Interviewer: A phenylalanine on a loop of the ribosomal silencing factor RsfS marks the site for this 87-residue helical minibinder.

The target sequence is: MTTTPDTLTPADVARLAVDLAADKLASDIVMLDLRELTVFADYFVVMTADSVRQIEALEEDLSDAMEEAGVARHHREGTPASGWVLLDFADVIVHIFGPEEREFFGLERLWSRAPQVVRIL

The starting binder is: MVYNLPVVIVLLYLLTKLARKIVKEGGTREDFLRVLDVEIKNSEGYAREFFKEIKEMAEAIDQKEFLTFGDRLNALKERVREIVARQ

A model of the two together, with the target as the first chain:
């Protein structure tokens, strides 16, 4: 028996991350569409958190929301103390940066041709 | 051109995942090289040069060695993480 309405597409997963980040007052939230540029992921969701504690909270809240939605978290890189956390949800990869780390990594510039399908300042 | 080392950690994670996926699915070193050719074409700057370096590493090994190439990439990622942590 199919439950297709309960299965999130990669775009739905990315939008869930965007919406949760906005609700949790992350800033400069960007959803990058990578489907035409790389095989590594369909979407990156990138956001800025102003403190280690906010990075911790975002990581926990995103992981919990994805689990509730039936989306497995495959892997995690980085630490809140380092100012960067990567959450791998298969076709969607979420990056939570501190403000200095966001600029220092410059991750968006690597795929500057990617459409920014969502941008929340 | 000097690499942005924190970004190299991201790239090595993605490449580790790719190499391991190819092996898990019964793919080959040549499958990995074909993907890298596409990534090189679609990238610019130091990411492009970094993918070219990884391509050279993959060209220097045979299929038996490729079965654990993802582990080598992950080890390299951890070495880069250690370097970044000292800065």
């Amino acid at each position: 028996m199919t439950t297709t309405p309960d299965t999130l597409t990669p775009a739905d997963v990315a939008r869930l991350a965007v919406d949760l980040a906005a609700d949790k007052l992350a800033s400069d939230i960007v959803m990058l569409d990578l489907r035409e540029l790389t095989v590594f992921a369909d979407y990156f969701v990138v956001m800025t958190a102003d403190s280690v504690r906010q990075i911790e909270a975002l990581e926990e809240d995103l992981s919990d929301a994805m689990e509730e939605a039936g989306v497995a978290r495959h892997h995690r890189e980085g630490t809140p103390a380092s100012g960067w956390v990567l959450l791998d949800f298969a076709d969607v990869i979420v990056h939570i940066f501190g403000p200095e780390e966001r600029e220092f990594f410059g991750l968006e510039r690597l795929w500057s041709r990617a459409p920014q399908v969502v941008r929340i300042l | 051109m000097v690499y942005n080392l924190p970004v190299v950690i991201v790239l090595l994670y993605l490449l580790t995942k790719l190499a391991r996926k190819i092996v898990k699915e019964g793919g080959t070193r040549e499958d990995f090289l074909r993907v890298l050719d596409v990534e090189i074409k679609n990238s610019e700057g130091y990411a492009r040069e970094f993918f070219k370096e990884i391509k050279e590493m993959a060209e220097a090994i045979d299929q038996k060695e490729f079965l654990t190439f993802g582990d080598r990439l992950n080890a390299l990622k951890e070495r880069v993480r250690e370097i970044v942590a000292r800065q």

What kind of evidence do we have?

Designer: All structures and effects on binding are computed from a model's assessment of the interface, not measured. That phenylalanine is the target's F40. Every substitution is in the binder, and each design is compared with the running best, initially the starting sequence.

Interviewer: L14 in helix 1 rests against target F40, and loop residue S43 grazes target R113. Are L14W and S43W together likely to hurt the interaction?

Designer: Yes, they are predicted to hurt it badly. The binder has no reliable placement, so there are no new contacts to read. Two tryptophans may crowd the interface, but their effects can't be separated.

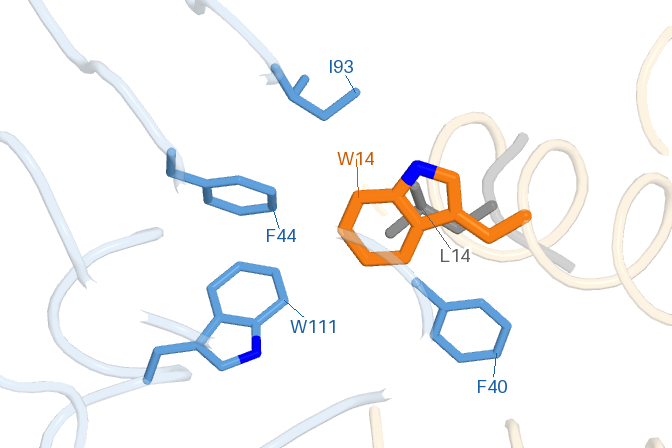
L14W, with the old side chain in gray, the new one in orange, and target F40, F44, I93 and W111 in blue. Here and below, any dashes link polar atoms that lie close in one sampled model; the text goes by what most predictions agree on, which may be fewer bonds.

Interviewer: K77 in helix 4 forms a salt bridge with target E77. Does K77A make a weaker binder?

Designer: Yes, a weaker one is predicted. Alanine makes no lasting contact, and although binder I9 picks up target E77, helix 1 loses some packing against target W84, F105 and L110. The lysine may help seat the whole binder.

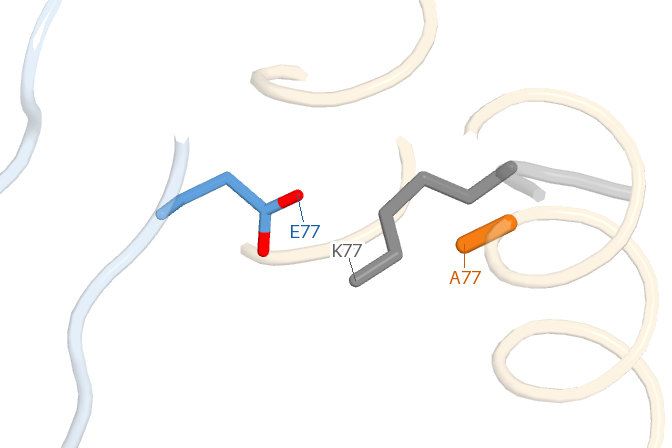
K77A beside target E77.

Interviewer: Y13 in helix 1 lies across target H75, E77, L86 and D88, hydrogen bonding to D88. Is Y13N an upgrade over the running best?

Designer: No, it's a large predicted downgrade, with no dependable bound structure. Asparagine is probably too short to cover those strand residues and reach the aspartate as tyrosine does.

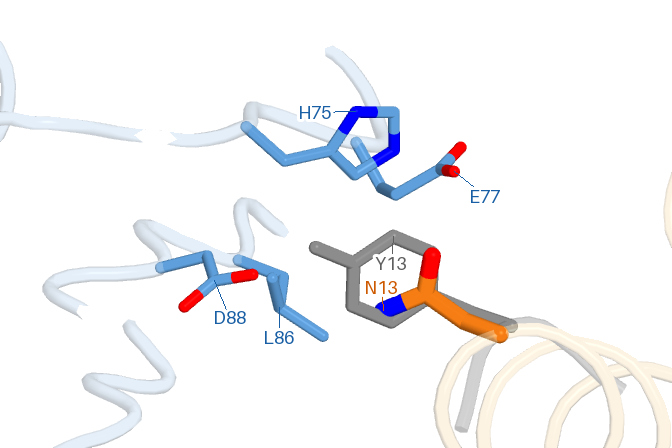
Y13N with target H75, E77, L86 and D88.

Interviewer: K17 in helix 1 pairs with target D88 and hydrogen bonds to the backbone of target A90. R81 in helix 4 pairs with target E77. Might a design with K17H and R81N bind more poorly?

Designer: Yes, much poorer binding is expected, and the binder's position becomes uncertain. Giving up two salt bridges at once could explain it, though neither substitution is isolated.

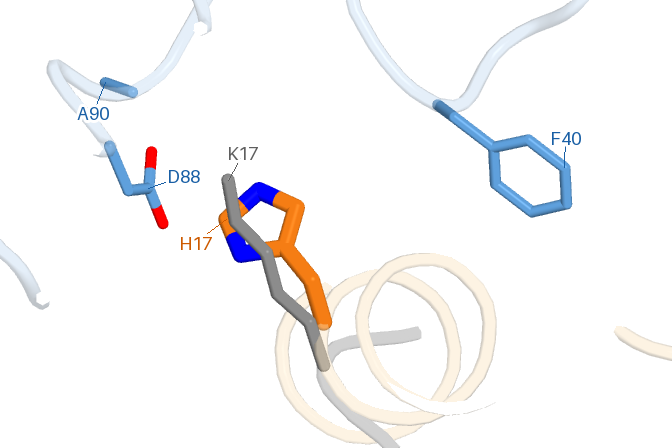
K17H near target F40, D88 and A90.

Interviewer: P6, early in helix 1, sits against target F104 and F105, while L14 meets target F40. Do P6A and L14A cost us anything?

Designer: Yes, a great deal of predicted binding is lost, and no convincing complex emerges. Shrinking both side chains plausibly leaves those aromatic rings poorly covered, but either change could dominate.

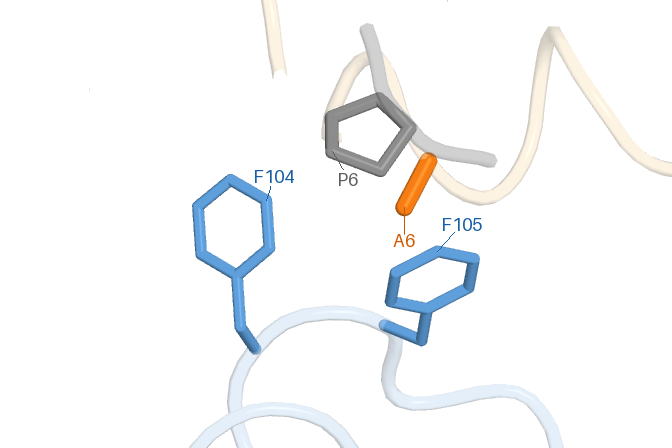
P6A against target F104 and F105.

Interviewer: K17S replaces the lysine bonded to target D88 and A90, and S43E replaces the serine near target R113. Does binding go down?

Designer: Yes, it goes down in the prediction. The new E43 hydrogen bonds to target W111, while S17 holds no stable contact. The added bond apparently doesn't offset what the pair gives up.

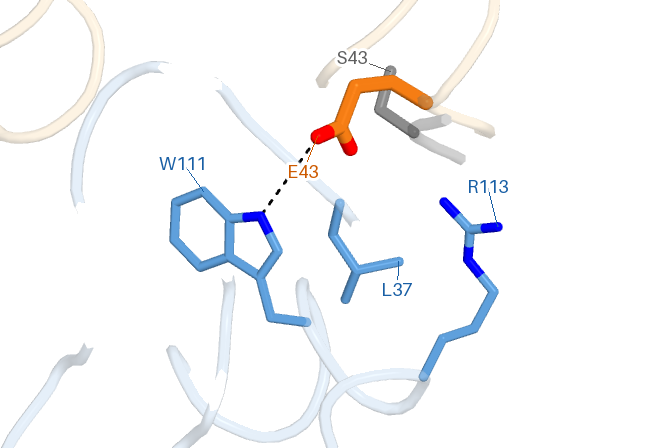
S43E among target L37, W111 and R113.

Interviewer: N42 in helix 2 touches target L37 and hydrogen bonds to its backbone, while its own backbone bonds to target R113. Is N42V likely to hurt?

Designer: No, the predicted interaction stays about the same, so the running best is unchanged. Valine still leans on target L37, without either hydrogen bond. Nonpolar contact may make up for them.

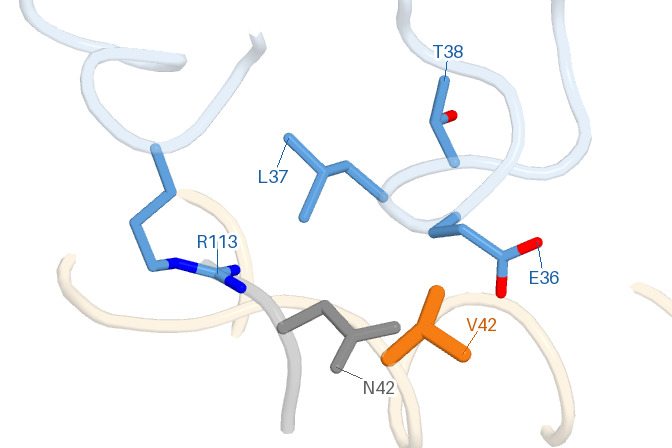
N42V with target E36, L37, T38 and R113.

Interviewer: In helix 4, R81 has its salt bridge to target E77, and R86 has no regular partner on the target. Do R81M and R86S make a weaker binder?

Designer: Not weaker; it's predicted to be stronger, and both carry forward. M81 lies against target E77, S86 stays clear of the target, and binder Y13 loses its E77 contact. Perhaps packing suffices at 81 with K77 nearby to supply charge, but neither substitution can take sole credit.

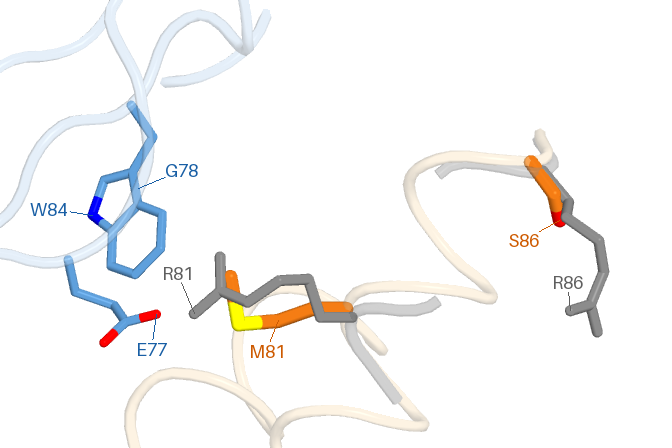
R81M and R86S, with target E77, G78 and W84.

Interviewer: In this new running best, Y13 still covers target H75, L86 and D88 and keeps its hydrogen bond. Is Y13N an upgrade here?

Designer: No, it's again a steep computed downgrade, without a trustworthy placement. The same result in two backgrounds suggests that the tyrosine anchors the binder on the target's strands.

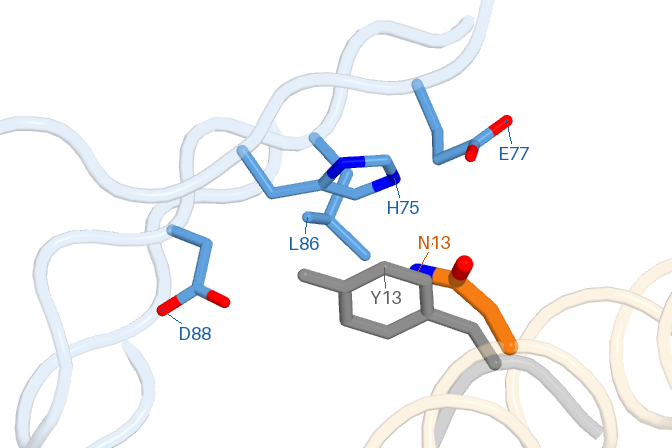
Y13N beside target H75, E77, L86 and D88.

Interviewer: K17D reverses the charge facing target D88 and A90, and S43R lengthens the residue brushing target R113. Might this design bind more poorly?

Designer: Yes, far poorer binding is expected. The model settles on no clear arrangement. Repulsion is a reasonable guess at both positions, since aspartate would face aspartate and arginine would face arginine.

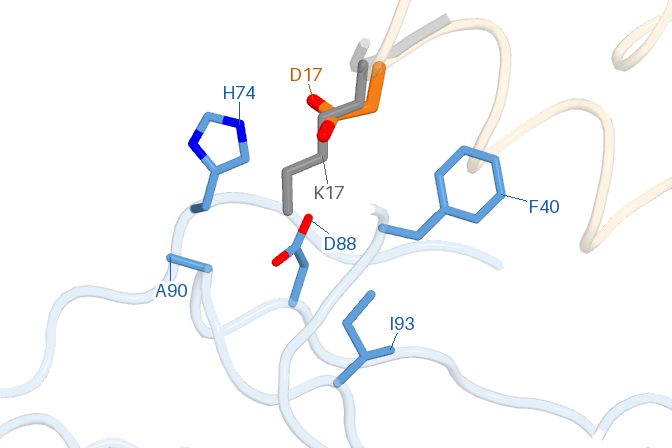
K17D near target F40, H74, D88, A90 and I93.

Interviewer: K24 in helix 1 has no consistent target contact, and V35 in helix 2 just reaches target V39. Do K24R and V35G cost any binding?

Designer: No, the design gains predicted binding and becomes the running best. Neither new residue adds a contact, but binder L18 and V38 now press against target V39. Meanwhile V7 leaves target L110, and V10 leaves target H95. Less bulk at 35 may let the target's loop settle closer, though K24R could contribute.

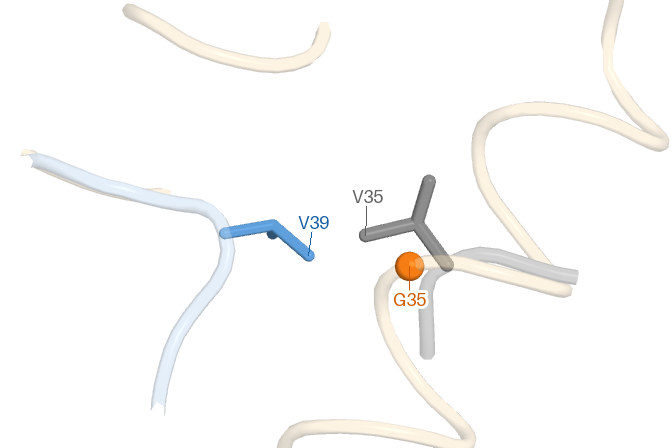
V35G next to target V39.

Interviewer: G35 now only skims target V39. After G35A, does binding go down?

Designer: No, it stays level in the model, and glycine is kept. Alanine touches target V39 just as lightly, which suggests there is room for a methyl group but little use for one.

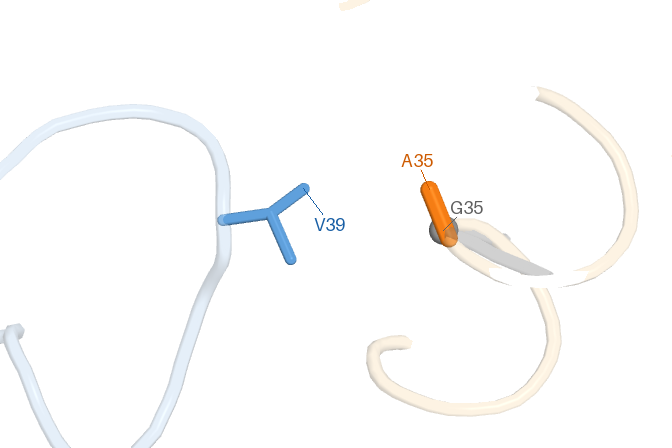
G35A next to target V39.

Interviewer: L14 now nestles among target F40, F44 and W111, while M81 lightly touches target E77. Are L14F and M81R likely to hurt?

Designer: Yes, they are predicted to hurt. R81 restores the salt bridge. F14 keeps target F40 and F44 but trades W111 for I93, and binder L18 comes off F40. The ring may fit this hydrophobic patch less well, although the returning arginine may also matter.

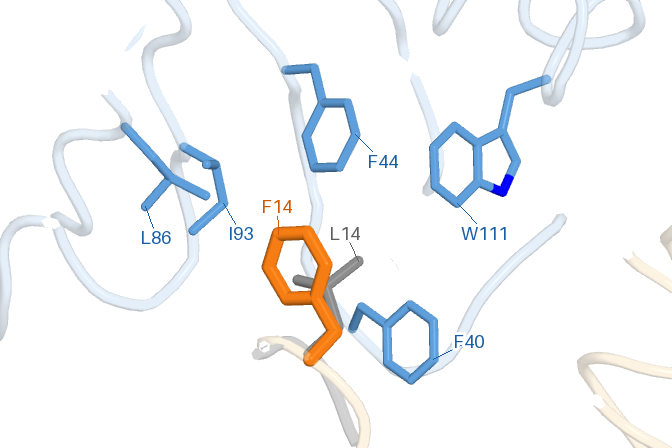
L14F among target F40, F44, L86, I93 and W111.

Interviewer: V7 in helix 1 rests on target F105. Does V7A make a weaker binder?

Designer: Not weaker; stronger, by the prediction, so it joins the running best. Alanine hardly reaches F105, but V10 regains target H95 and L11 gains target L110. A smaller side chain probably lets its neighbours seat better, and alanine also suits a helix better than valine does.

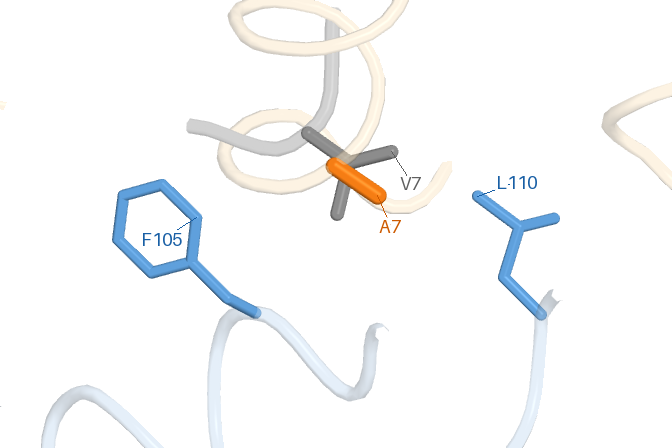
V7A with target F105 and L110.

Interviewer: E39 in helix 2 lies against target T38 and F40, hydrogen bonding to T38 and the backbone of target V39. Is E39Y an upgrade?

Designer: No, it's a major predicted downgrade. Tyrosine contacts target F40 and W111 but makes neither hydrogen bond. Binder V38 gains target T38, while L11 and L14 both lose target W111. The ring seems to sacrifice the polar hold on the loop and compete with those leucines.

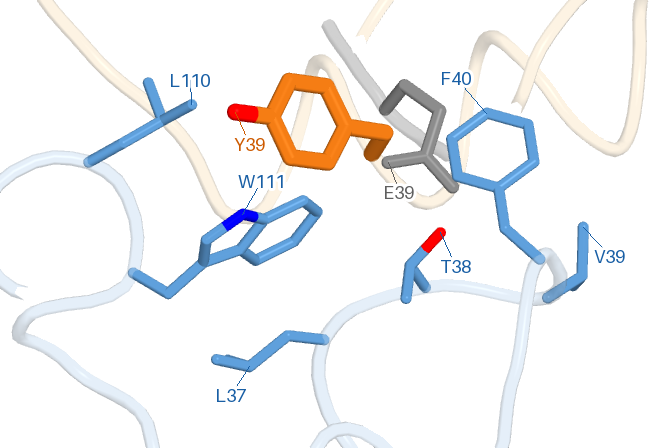
E39Y with target T38, V39, F40 and W111.

Interviewer: P6 still sits against target F104 and F105. Might P6M bind more poorly?

Designer: Yes, much poorer binding is expected. Methionine touches the same rings, and binder Y46 even gains target L110, so the contacts don't explain it. Proline's rigidity may help shape the start of helix 1.

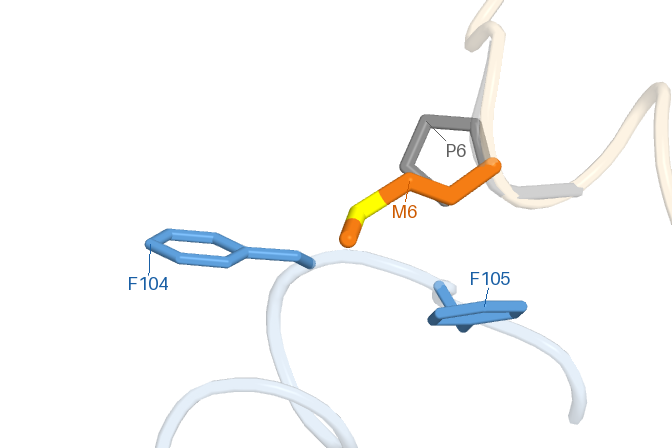
P6M against target F104 and F105.

Interviewer: K17 retains its bonds to target D88 and A90, and G35 grazes target V39. Do K17Q and G35A cost us anything?

Designer: No cost; predicted binding holds, and the running best stays as it is. Q17 only brushes target D88, as A35 does target V39. Since G35A alone is also about neutral, the salt bridge looks dispensable in this background, at least with a long, neutral replacement.

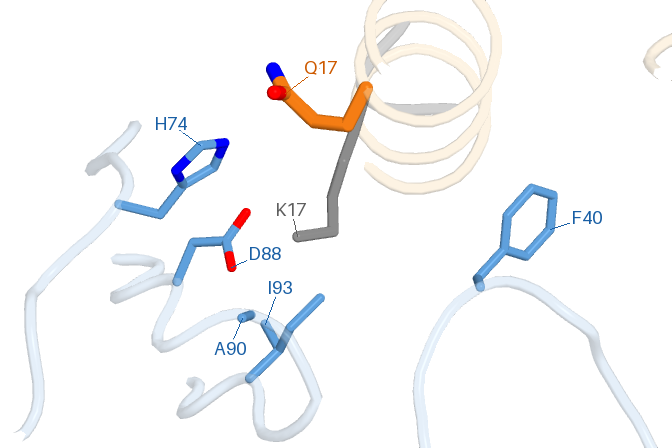
K17Q near target F40, H74, D88, A90 and I93.

Interviewer: L11 in helix 1 fits against target L110 and W111, and A47 in helix 3 just reaches L110. After L11R and A47M, does binding go down?

Designer: Yes, it goes down sharply in the prediction. Both new residues make only glancing contact, while V10 loses target W84 and L14 loses target F44. A charge on this hydrophobic surface is a plausible cause, but added bulk at 47 can't be excluded.

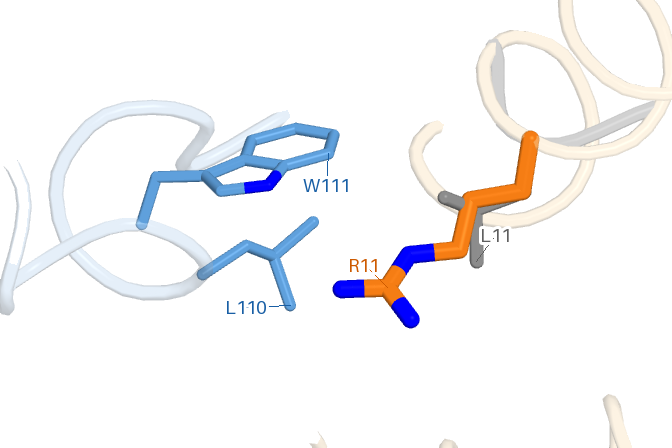
L11R beside target L110 and W111.

Interviewer: Which design ranks best overall?

Designer: The one carrying V7A, K24R, V35G, R81M and R86S. It is predicted to bind far better than the start, with a confidently modelled interface.

Its sequence is: MVYNLPAVIVLLYLLTKLARKIVREGGTREDFLRGLDVEIKNSEGYAREFFKEIKEMAEAIDQKEFLTFGDRLNALKERVMEIVASQ

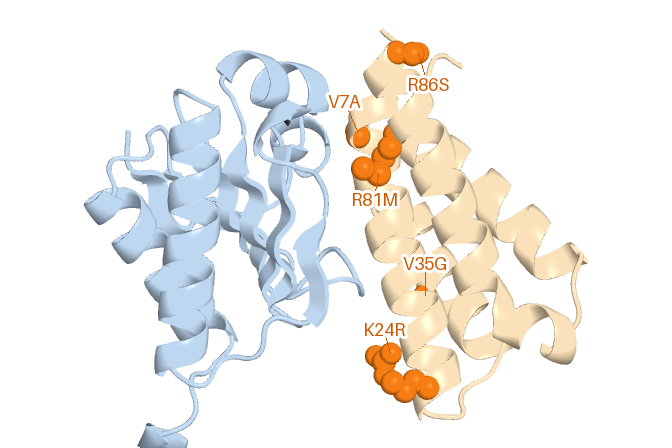
The final complex, with the target in pale blue, the binder in pale orange, and side chains that differ from the start as orange spheres.

Interviewer: What does this target want from a binder?

Designer: The predictions favor a closely fitted, largely hydrophobic helix 1. That means proline at 6 against target F104 and F105, and tyrosine at 13 spanning the strands and bonding to target D88. Binder V10 and the leucines at 11, 14, 15 and 18 cover the surface around target W84, W111 and F40. In helix 2, they favor glutamate at 39 to hydrogen bond to the target's loop, and in helix 4, lysine at 77 opposite target E77.

Alanine is favored over valine at 7. A small residue at 35 and methionine at 81 also look suitable, though both gains come from paired substitutions. Position 42 accepts valine, and 17 accepts glutamine as well as lysine.

The predictions argue against asparagine at 13, methionine at 6, tyrosine at 39 and alanine at 77. With less certainty, because the changes come in pairs, they also argue against resizing L14, putting a charge at 11, or placing histidine, serine or aspartate at 17.